The target was a competence protein from Clostridium.

Target sequence: MKKITNCMEISVEECLDKLLEESNGCKCEKCRYDMMAIALNNLKPYYVTTHLGEVITKIKNMEQQSEANIVVEVTKAIKKVHMSPKH

Starting minibinder: SLIDVTEADLARIGREFMVPLRAVAQAMRDEEAGADPAEAEARIDRGAQRMLPVVALAKRIRDRRKRRRMFRLMSRAAVRLLPDYVRRLNQ

Predicted starting complex, target first:
Amino acid sequence: MKKITNCMEISVEECLDKLLEESNGCKCEKCRYDMMAIALNNLKPYYVTTHLGEVITKIKNMEQQSEANIVVEVTKAIKKVHMSPKH
Amino acid sequence: SLIDVTEADLARIGREFMVPLRAVAQAMRDEEAGADPAEAEARIDRGAQRMLPVVALAKRIRDRRKRRRMFRLMSRAAVRLLPDYVRRLNQ
Repeated sequence: MKKITNCMEISVEECLDKLLEESNGCKCEKCRYDMMAIALNNLKPYYVTTHLGEVITKIKNMEQQSEANIVVEVTKAIKKVHMSPKH
Repeated sequence: SLIDVTEADLARIGREFMVPLRAVAQAMRDEEAGADPAEAEARIDRGAQRMLPVVALAKRIRDRRKRRRMFRLMSRAAVRLLPDYVRRLNQ
């Protein structure tokens, strides 16, 4: 891996896809980007530049129960976007 | 999708993580002892690439207690075998 990667983007996208399957409302690409942006701006980023960094960061995130914080912020992001039906 | 795992499955997952982790630790020690930095970096990256699917598999464990135990084992092993790297990354 020779680029900077925010491991939080991966976690947020996974969480968003799960919660959107249970939600009514728009699931288009634009709304998904808006939801991701809102959630990510309220979560601590985890930037890595190597596969080893990715391994260690993913293990740390699972150990620290940060999954609950992700669910909270993604849920809030979905609600915010769905309350503003601009398309 | 979530998976059901036995104690034997957990032991196998643990070994699949530990083997490449030890290889990474050895590559770091070899570099400190004078091995070619480019070759050491390649060995570290290959080991990490072997660990990623094991981590992904462990995340799929349905049983919360078994999943927590697996990640605690992985975290402790990483701290024990790569202490300087883990400390630096946490800064």

All structures and binding outcomes described here were predicted by computation, not measured.

The first step introduced K59F/R67E, and the binder's predicted grip on the target tightened. On the binder's second helix, K59 had formed a salt bridge with target E14 and rested against M62. The phenylalanine lay against target E14, K58 and M62, with a backbone hydrogen bond to K18. On the third helix, R67 had only grazed target M62, whereas the glutamate paired with target K18, despite sitting near the target's own E67. Removing positive charge near the target's lysines may have helped, as may the ring's packing. Both mutations entered the working design.

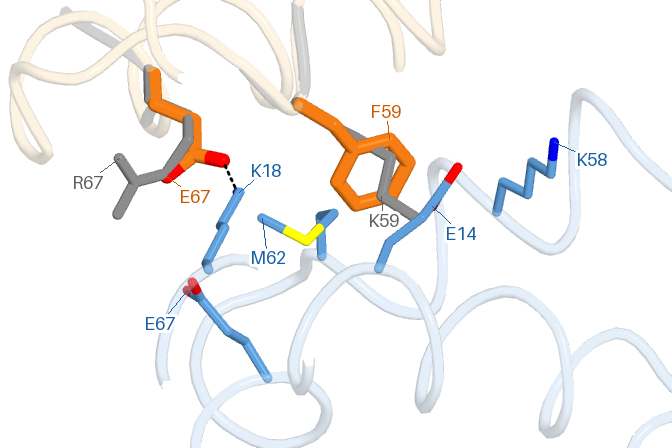
K59F/R67E near target E14, K18, K58, M62 and E67, with the old binder laid onto the new pose, old side chains in gray, new ones in orange and target residues in blue. Each close-up shows one of several predicted models, with close polar atoms joined by dashes; only those that persist from model to model count as bonds in the text.

Relative to the working design, L52I/V55Q/S75R gave a better predicted binder. The isoleucine kept the leucine's contacts with target H51, E54 and V55. Binder V55 had lain against target K58 and I59; the glutamine stayed on K58 and hydrogen-bonded to the backbone of target V55, which a valine side chain cannot do. Binder R75 reached across target I59 and E63, which the short serine had hardly met. The credit could not be divided, and all three were carried forward.

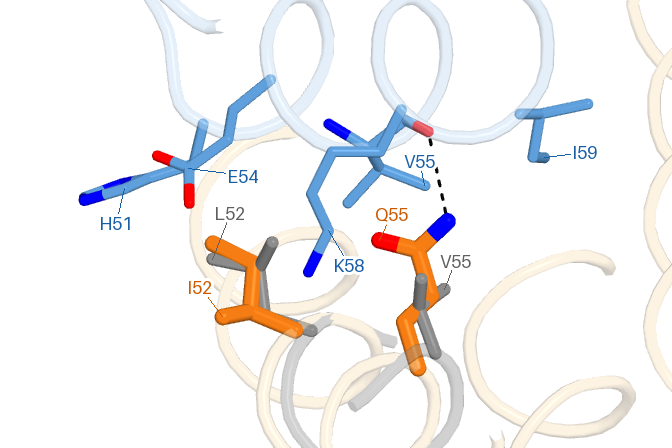
L52I/V55Q beside target H51, E54, V55, K58 and I59.

With F71L/L82F, computed affinity declined. Position 71, on the binder's third helix, still met target M62. However, binder loop residue L82 had rested on target L52, and the phenylalanine only skimmed I56, while binder L89 lost target G53 and T57. The rigid ring may have unsettled this end of the binder, and the pair was dropped.

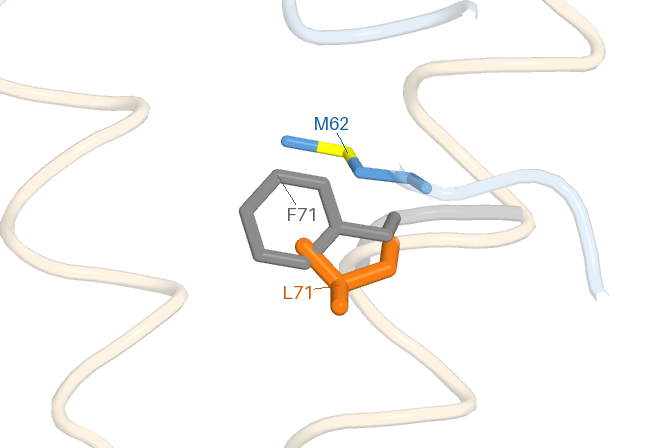
F71L next to target M62.

The Q55D/F71V variant was predicted to be strongly affinity-lowering. The aspartate formed a salt bridge with target K58, but gave up the hydrogen bond to the backbone of target V55 and brought a negative charge close to E14. The valine still touched target M62. The new charge pair apparently could not offset the other changes, and neither mutation was kept.

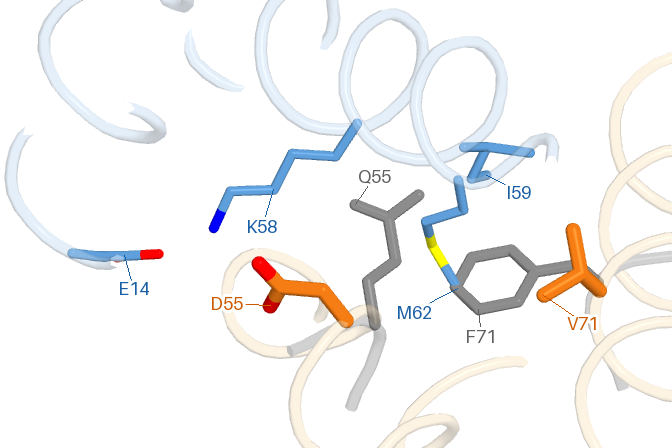
Q55D/F71V with target E14, K58, I59 and M62, the old binder laid onto the new pose.

The modelled grip loosened with F71I/A78M. On the binder's third helix, the methionine settled against target V55 and I56, where alanine had made little contact. The isoleucine, though, only brushed target I59 and M62, and binder F59 lost its packing against C15 and K18. Added contact at position 78 seemed not to repay these losses, so the working design stood.

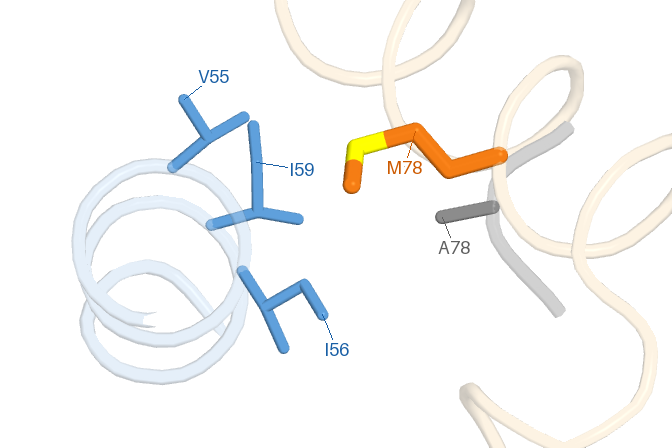
A78M among target V55, I56 and I59.

Compared with the working design, L2A/A48E/L82Y made a far poorer binder in the prediction. No reliable bound arrangement emerged, leaving only the old contacts to interpret. Binder L2 had lain against target K18 and E21, A48 against H51 and L52, and L82 against L52. Crowding a charged glutamate against that target leucine was one plausible cause. All three were discarded.

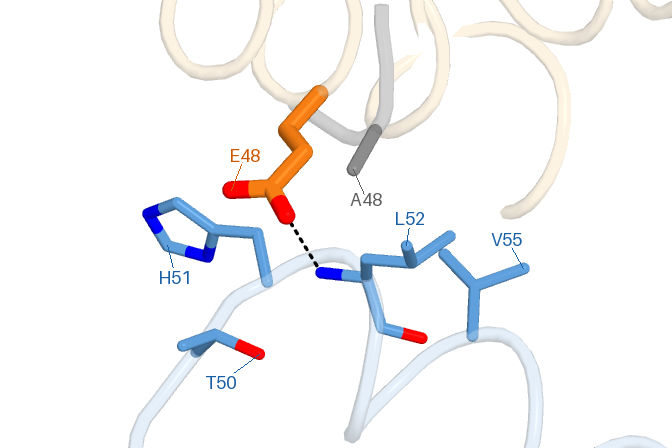
A48E with target T50, H51, L52 and V55.

In silico, the affinity of I44E/N90Y fell far below that of the working design. Again the binder could not be placed with confidence. Its I44 had made a nonpolar contact with target L52, for which a carboxylate is ill suited, and its N90 had hydrogen-bonded to target T57. Disrupting either could have contributed, and the pair was set aside.

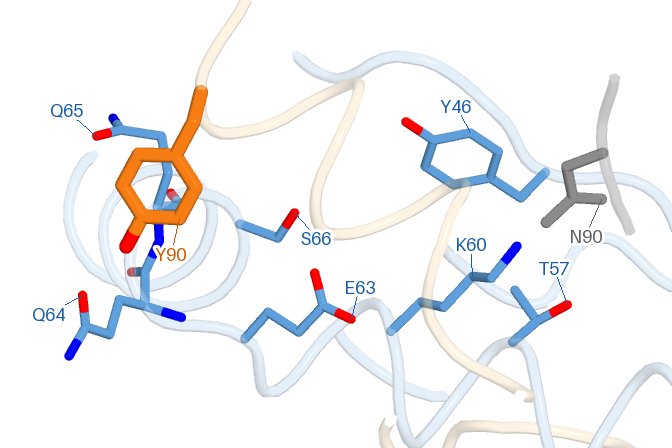
N90Y near target Y46, T57, K60 and E63, the variant laid onto the earlier design's pose.

The next step, A48V/I52Y/Q55W, was computed to be sharply affinity-lowering. Binder V48 still met target H51 and L52, Y52 hydrogen-bonded to target E54, and W55 spread over target E14, K58, I59 and M62. The glutamine's bond to the target backbone was gone, however, and binder L2 left target E21. The larger side chains may have shifted the second helix from its seat. None was adopted.

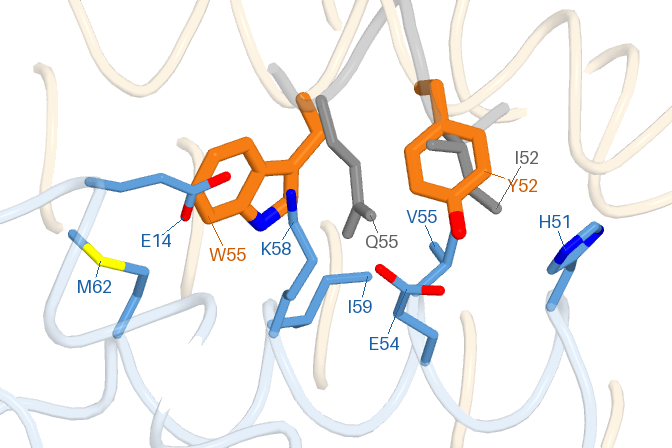
I52Y/Q55W against target E14, H51, E54, V55, K58, I59 and M62.

With F59W/V86L, the predicted hold on the target weakened. The tryptophan covered target E14, C15, K18 and M62 as phenylalanine had, but without the backbone hydrogen bond to K18. On the binder's fourth helix, V86 had touched target I56 and made a backbone hydrogen bond to K60; the leucine made no lasting contact, and binder L89 also lost contacts. Extra size seemed to buy nothing, and both were left out.

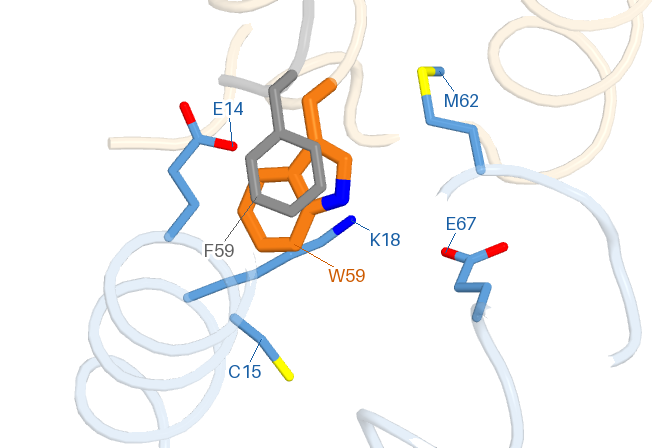
F59W beside target E14, C15, K18, M62 and E67.

Against the working design, M51R/V86M yielded a much poorer predicted binder. Its bound position was too uncertain to read. Binder M51 had rested on target V55, and binder V86 on target I56, so the arginine may have put a charge where nonpolar packing was needed. The methionine's share was unknown, and neither went forward.

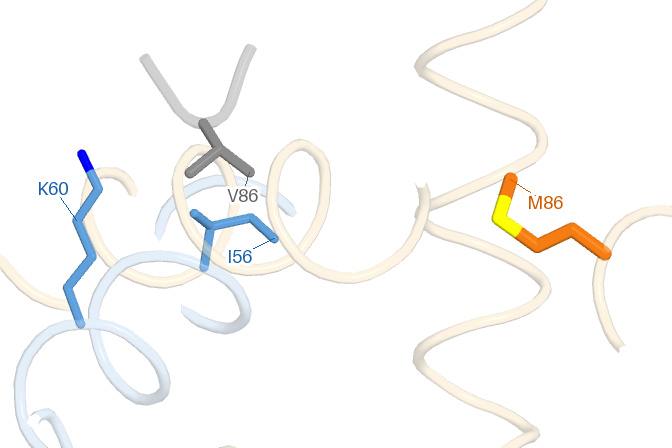
V86M near target I56 and K60, the variant laid onto the earlier design's pose.

Computed affinity dropped steeply with A48I/R75T. The isoleucine still touched target H51 and L52, but nearby binder I44 lost target L52 and binder D45 lost target H51, as though the added bulk had propped the helix away. The threonine kept target E63 but lacked the arginine's contact with I59. The working design was unchanged.

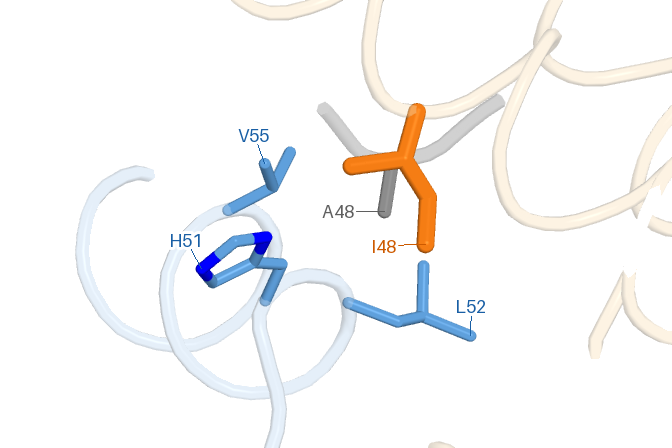
A48I facing target H51, L52 and V55.

The prediction classed Q49S/F59E/R75S as affinity-lowering. Binder S49 traded packing on target H51 for a hydrogen bond, and S75 scarcely reached target I59. The glutamate formed a salt bridge with target K58, but sat close to the like-charged E14 and lost the ring's packing on C15 and K18. This patch of mixed charge may suit a neutral side chain better. The mutations were not retained.

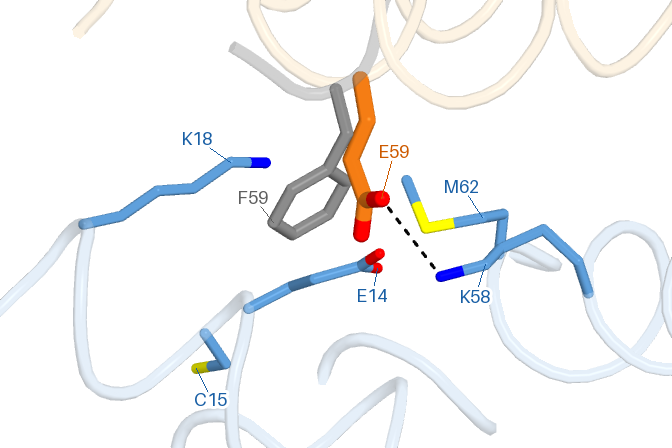
F59E among target E14, C15, K18, K58 and M62.

The modelled grip slackened with Q55V/F59Q. Returning binder position 55 to valine removed the hydrogen bond to the target backbone and left only glancing contact with target V55 and K58. Binder Q59 hydrogen-bonded to target E14 and K58 but no longer packed against C15 or K18. The new polar bonds appeared not to make up the difference, and the pair was dropped.

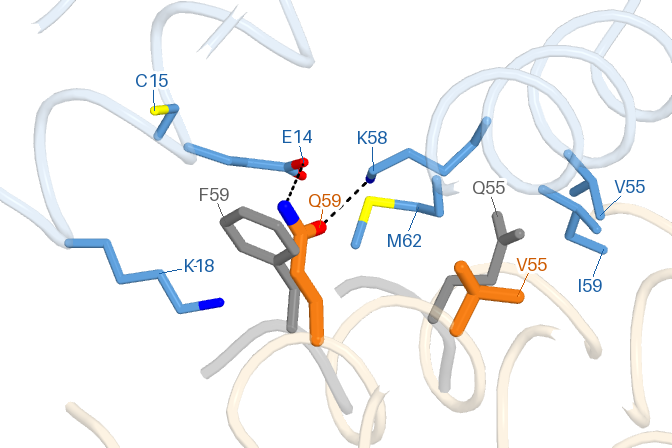
Q55V/F59Q with target E14, C15, K18, V55, K58, I59 and M62.

Relative to the working design, Q55L/M74R was expected to bind far more poorly. No dependable complex was obtained. Leucine could not supply the glutamine's side-chain hydrogen bond, and the arginine put a charge where binder M74 had lightly touched the nonpolar target I59. Either might explain the result, and neither was kept.

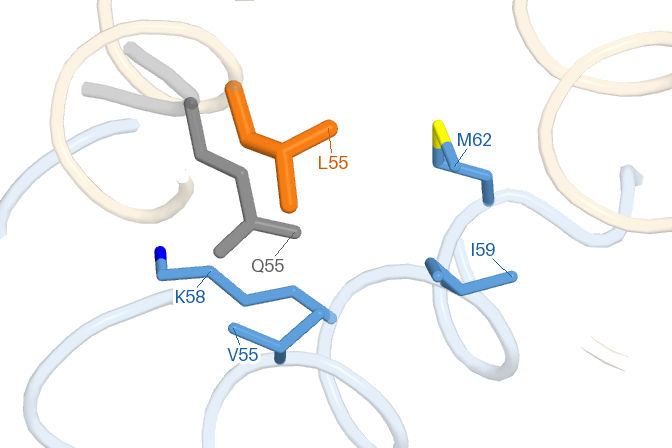
Q55L near target V55, K58, I59 and M62.

In silico, affinity declined with F59L/L89H. In the binder's terminal loop, the histidine hydrogen-bonded to target T57 and the backbone of G53, but lacked the leucine's backbone bond to K60. Binder L59 retained target E14 and M62 while losing the packing on C15 and K18, as glutamate and glutamine had. That recurring loss suggested the ring's reach mattered, and the working design stood.

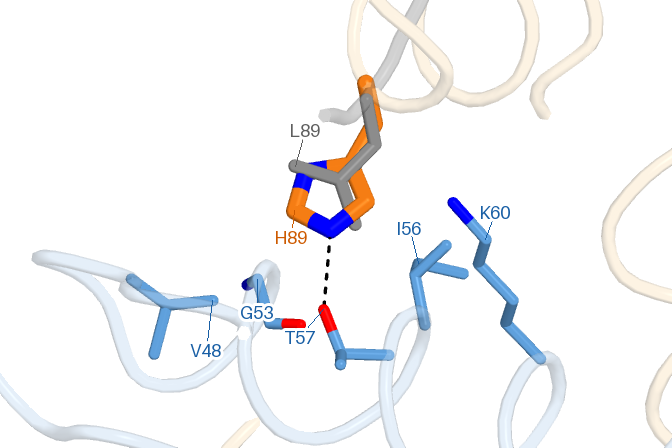
L89H beside target V48, G53, I56, T57 and K60.

The R64H/Y85N variant was predicted to be roughly affinity-preserving. Binder Y85 had lain across target L52, G53 and I56 and hydrogen-bonded to the G53 backbone, and the asparagine kept none of this. The histidine removed an arginine from beside the like-charged target K18 and only grazed target E67. The effects may have cancelled, or the tyrosine may have mattered less than its contacts implied. The pair was not taken up.

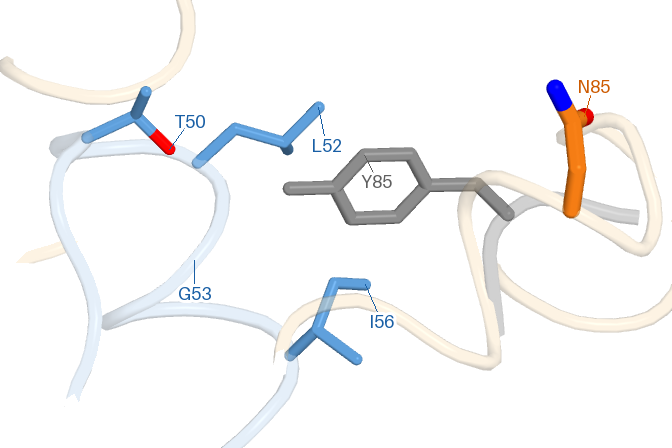
Y85N with target T50, L52, G53 and I56.

The predicted grip loosened greatly with Q55F/I61W. The phenylalanine covered target V55, K58, I59 and M62 but could not replace the glutamine's hydrogen bond, and the tryptophan, in a binder loop, found no stable partner. On the binder's first helix, F17 and V24 lost target V55 and L52, respectively. As with tryptophan at position 55, a ring there may have disturbed the wider fit. Both were rejected.

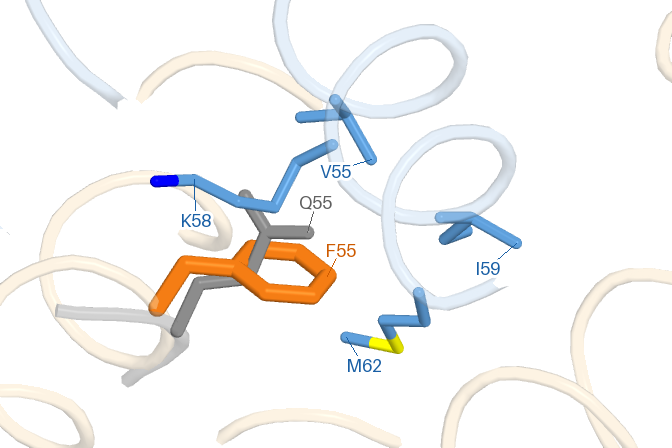
Q55F against target V55, K58, I59 and M62.

Compared with the working design, D45S/R75K made an about equivalent binder in the prediction. The serine preserved the hydrogen bond to target H51, while the lysine stayed on target I59 and formed a salt bridge with E63. Each seemed to do much of its predecessor's job, although binder V86 and L89 lost some contacts. The working design kept D45 and R75.

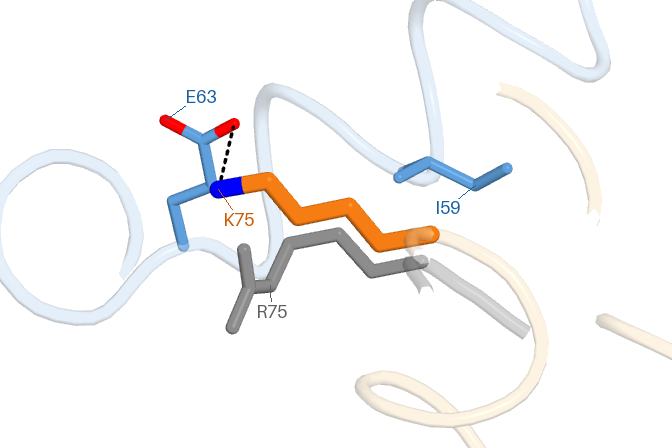
R75K next to target I59 and E63.

With A23P/F71W, computed affinity improved over the working design. Binder F71 had rested only on target M62, whereas the tryptophan spanned K58, I59 and M62. Binder Q55 gained a hydrogen bond to target K58, and binder F59 and M74 gained packing on target K58 and I59, respectively, though binder L2 and I52 lost some contact. Position 23, on the first helix, had no steady target contact before or after. The broad indole was thus the likelier contributor, but an indirect effect of the proline could not be excluded. Both were kept.

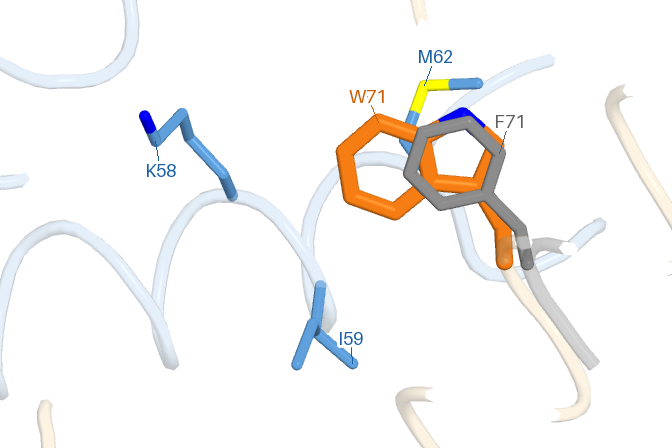
F71W with target K58, I59 and M62.

The best design overall carried A23P/L52I/V55Q/K59F/R67E/F71W/S75R. It was predicted to bind far better than the start, with a confidently modelled interface.

Final sequence: SLIDVTEADLARIGREFMVPLRPVAQAMRDEEAGADPAEAEARIDRGAQRMIPVQALAFRIRDRRKERRMWRLMRRAAVRLLPDYVRRLNQ

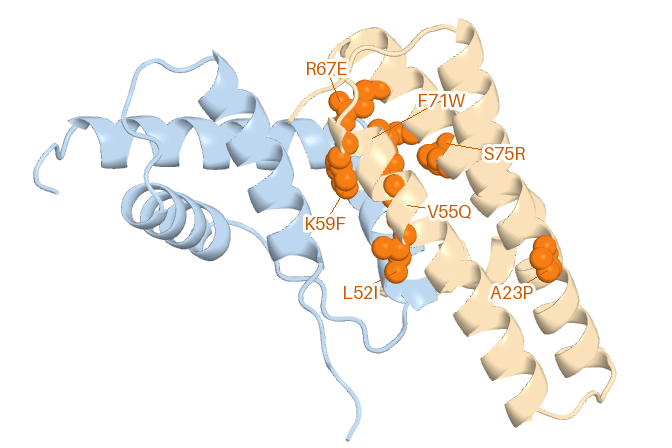
The whole final complex, with the target in pale blue, the binder in pale orange and side chains that differ from the start as orange spheres.

The predictions favored a binder that covered the target helix from H51 to M62, although every step combined mutations, so each positional preference remained an inference. Around target K58, I59 and M62, they favored phenylalanine at binder position 59, tryptophan at 71, and a glutamine at 55 able to bond to the target backbone. Variants with smaller aliphatic residues at 71 all fared worse, as did every one that replaced F59 or Q55, even when the replacement touched more of the target. At the edges, the favored choices were glutamate at binder position 67, facing target K18, and a long, positive arginine or lysine at 75, across target I59 and E63.

Around target H51, L52, V55 and I56, the predictions favored a small alanine at binder position 48, supported by the nonpolar I44, M51, L82, V86 and L89. Binder D45 and Y85 appeared more forgiving. The changes to avoid were added bulk at binder positions 48, 82 and 86, rings or a negative charge at 55, and charged residues at 44, 48, 51 or 74, where the binder faced the target's hydrophobic side chains.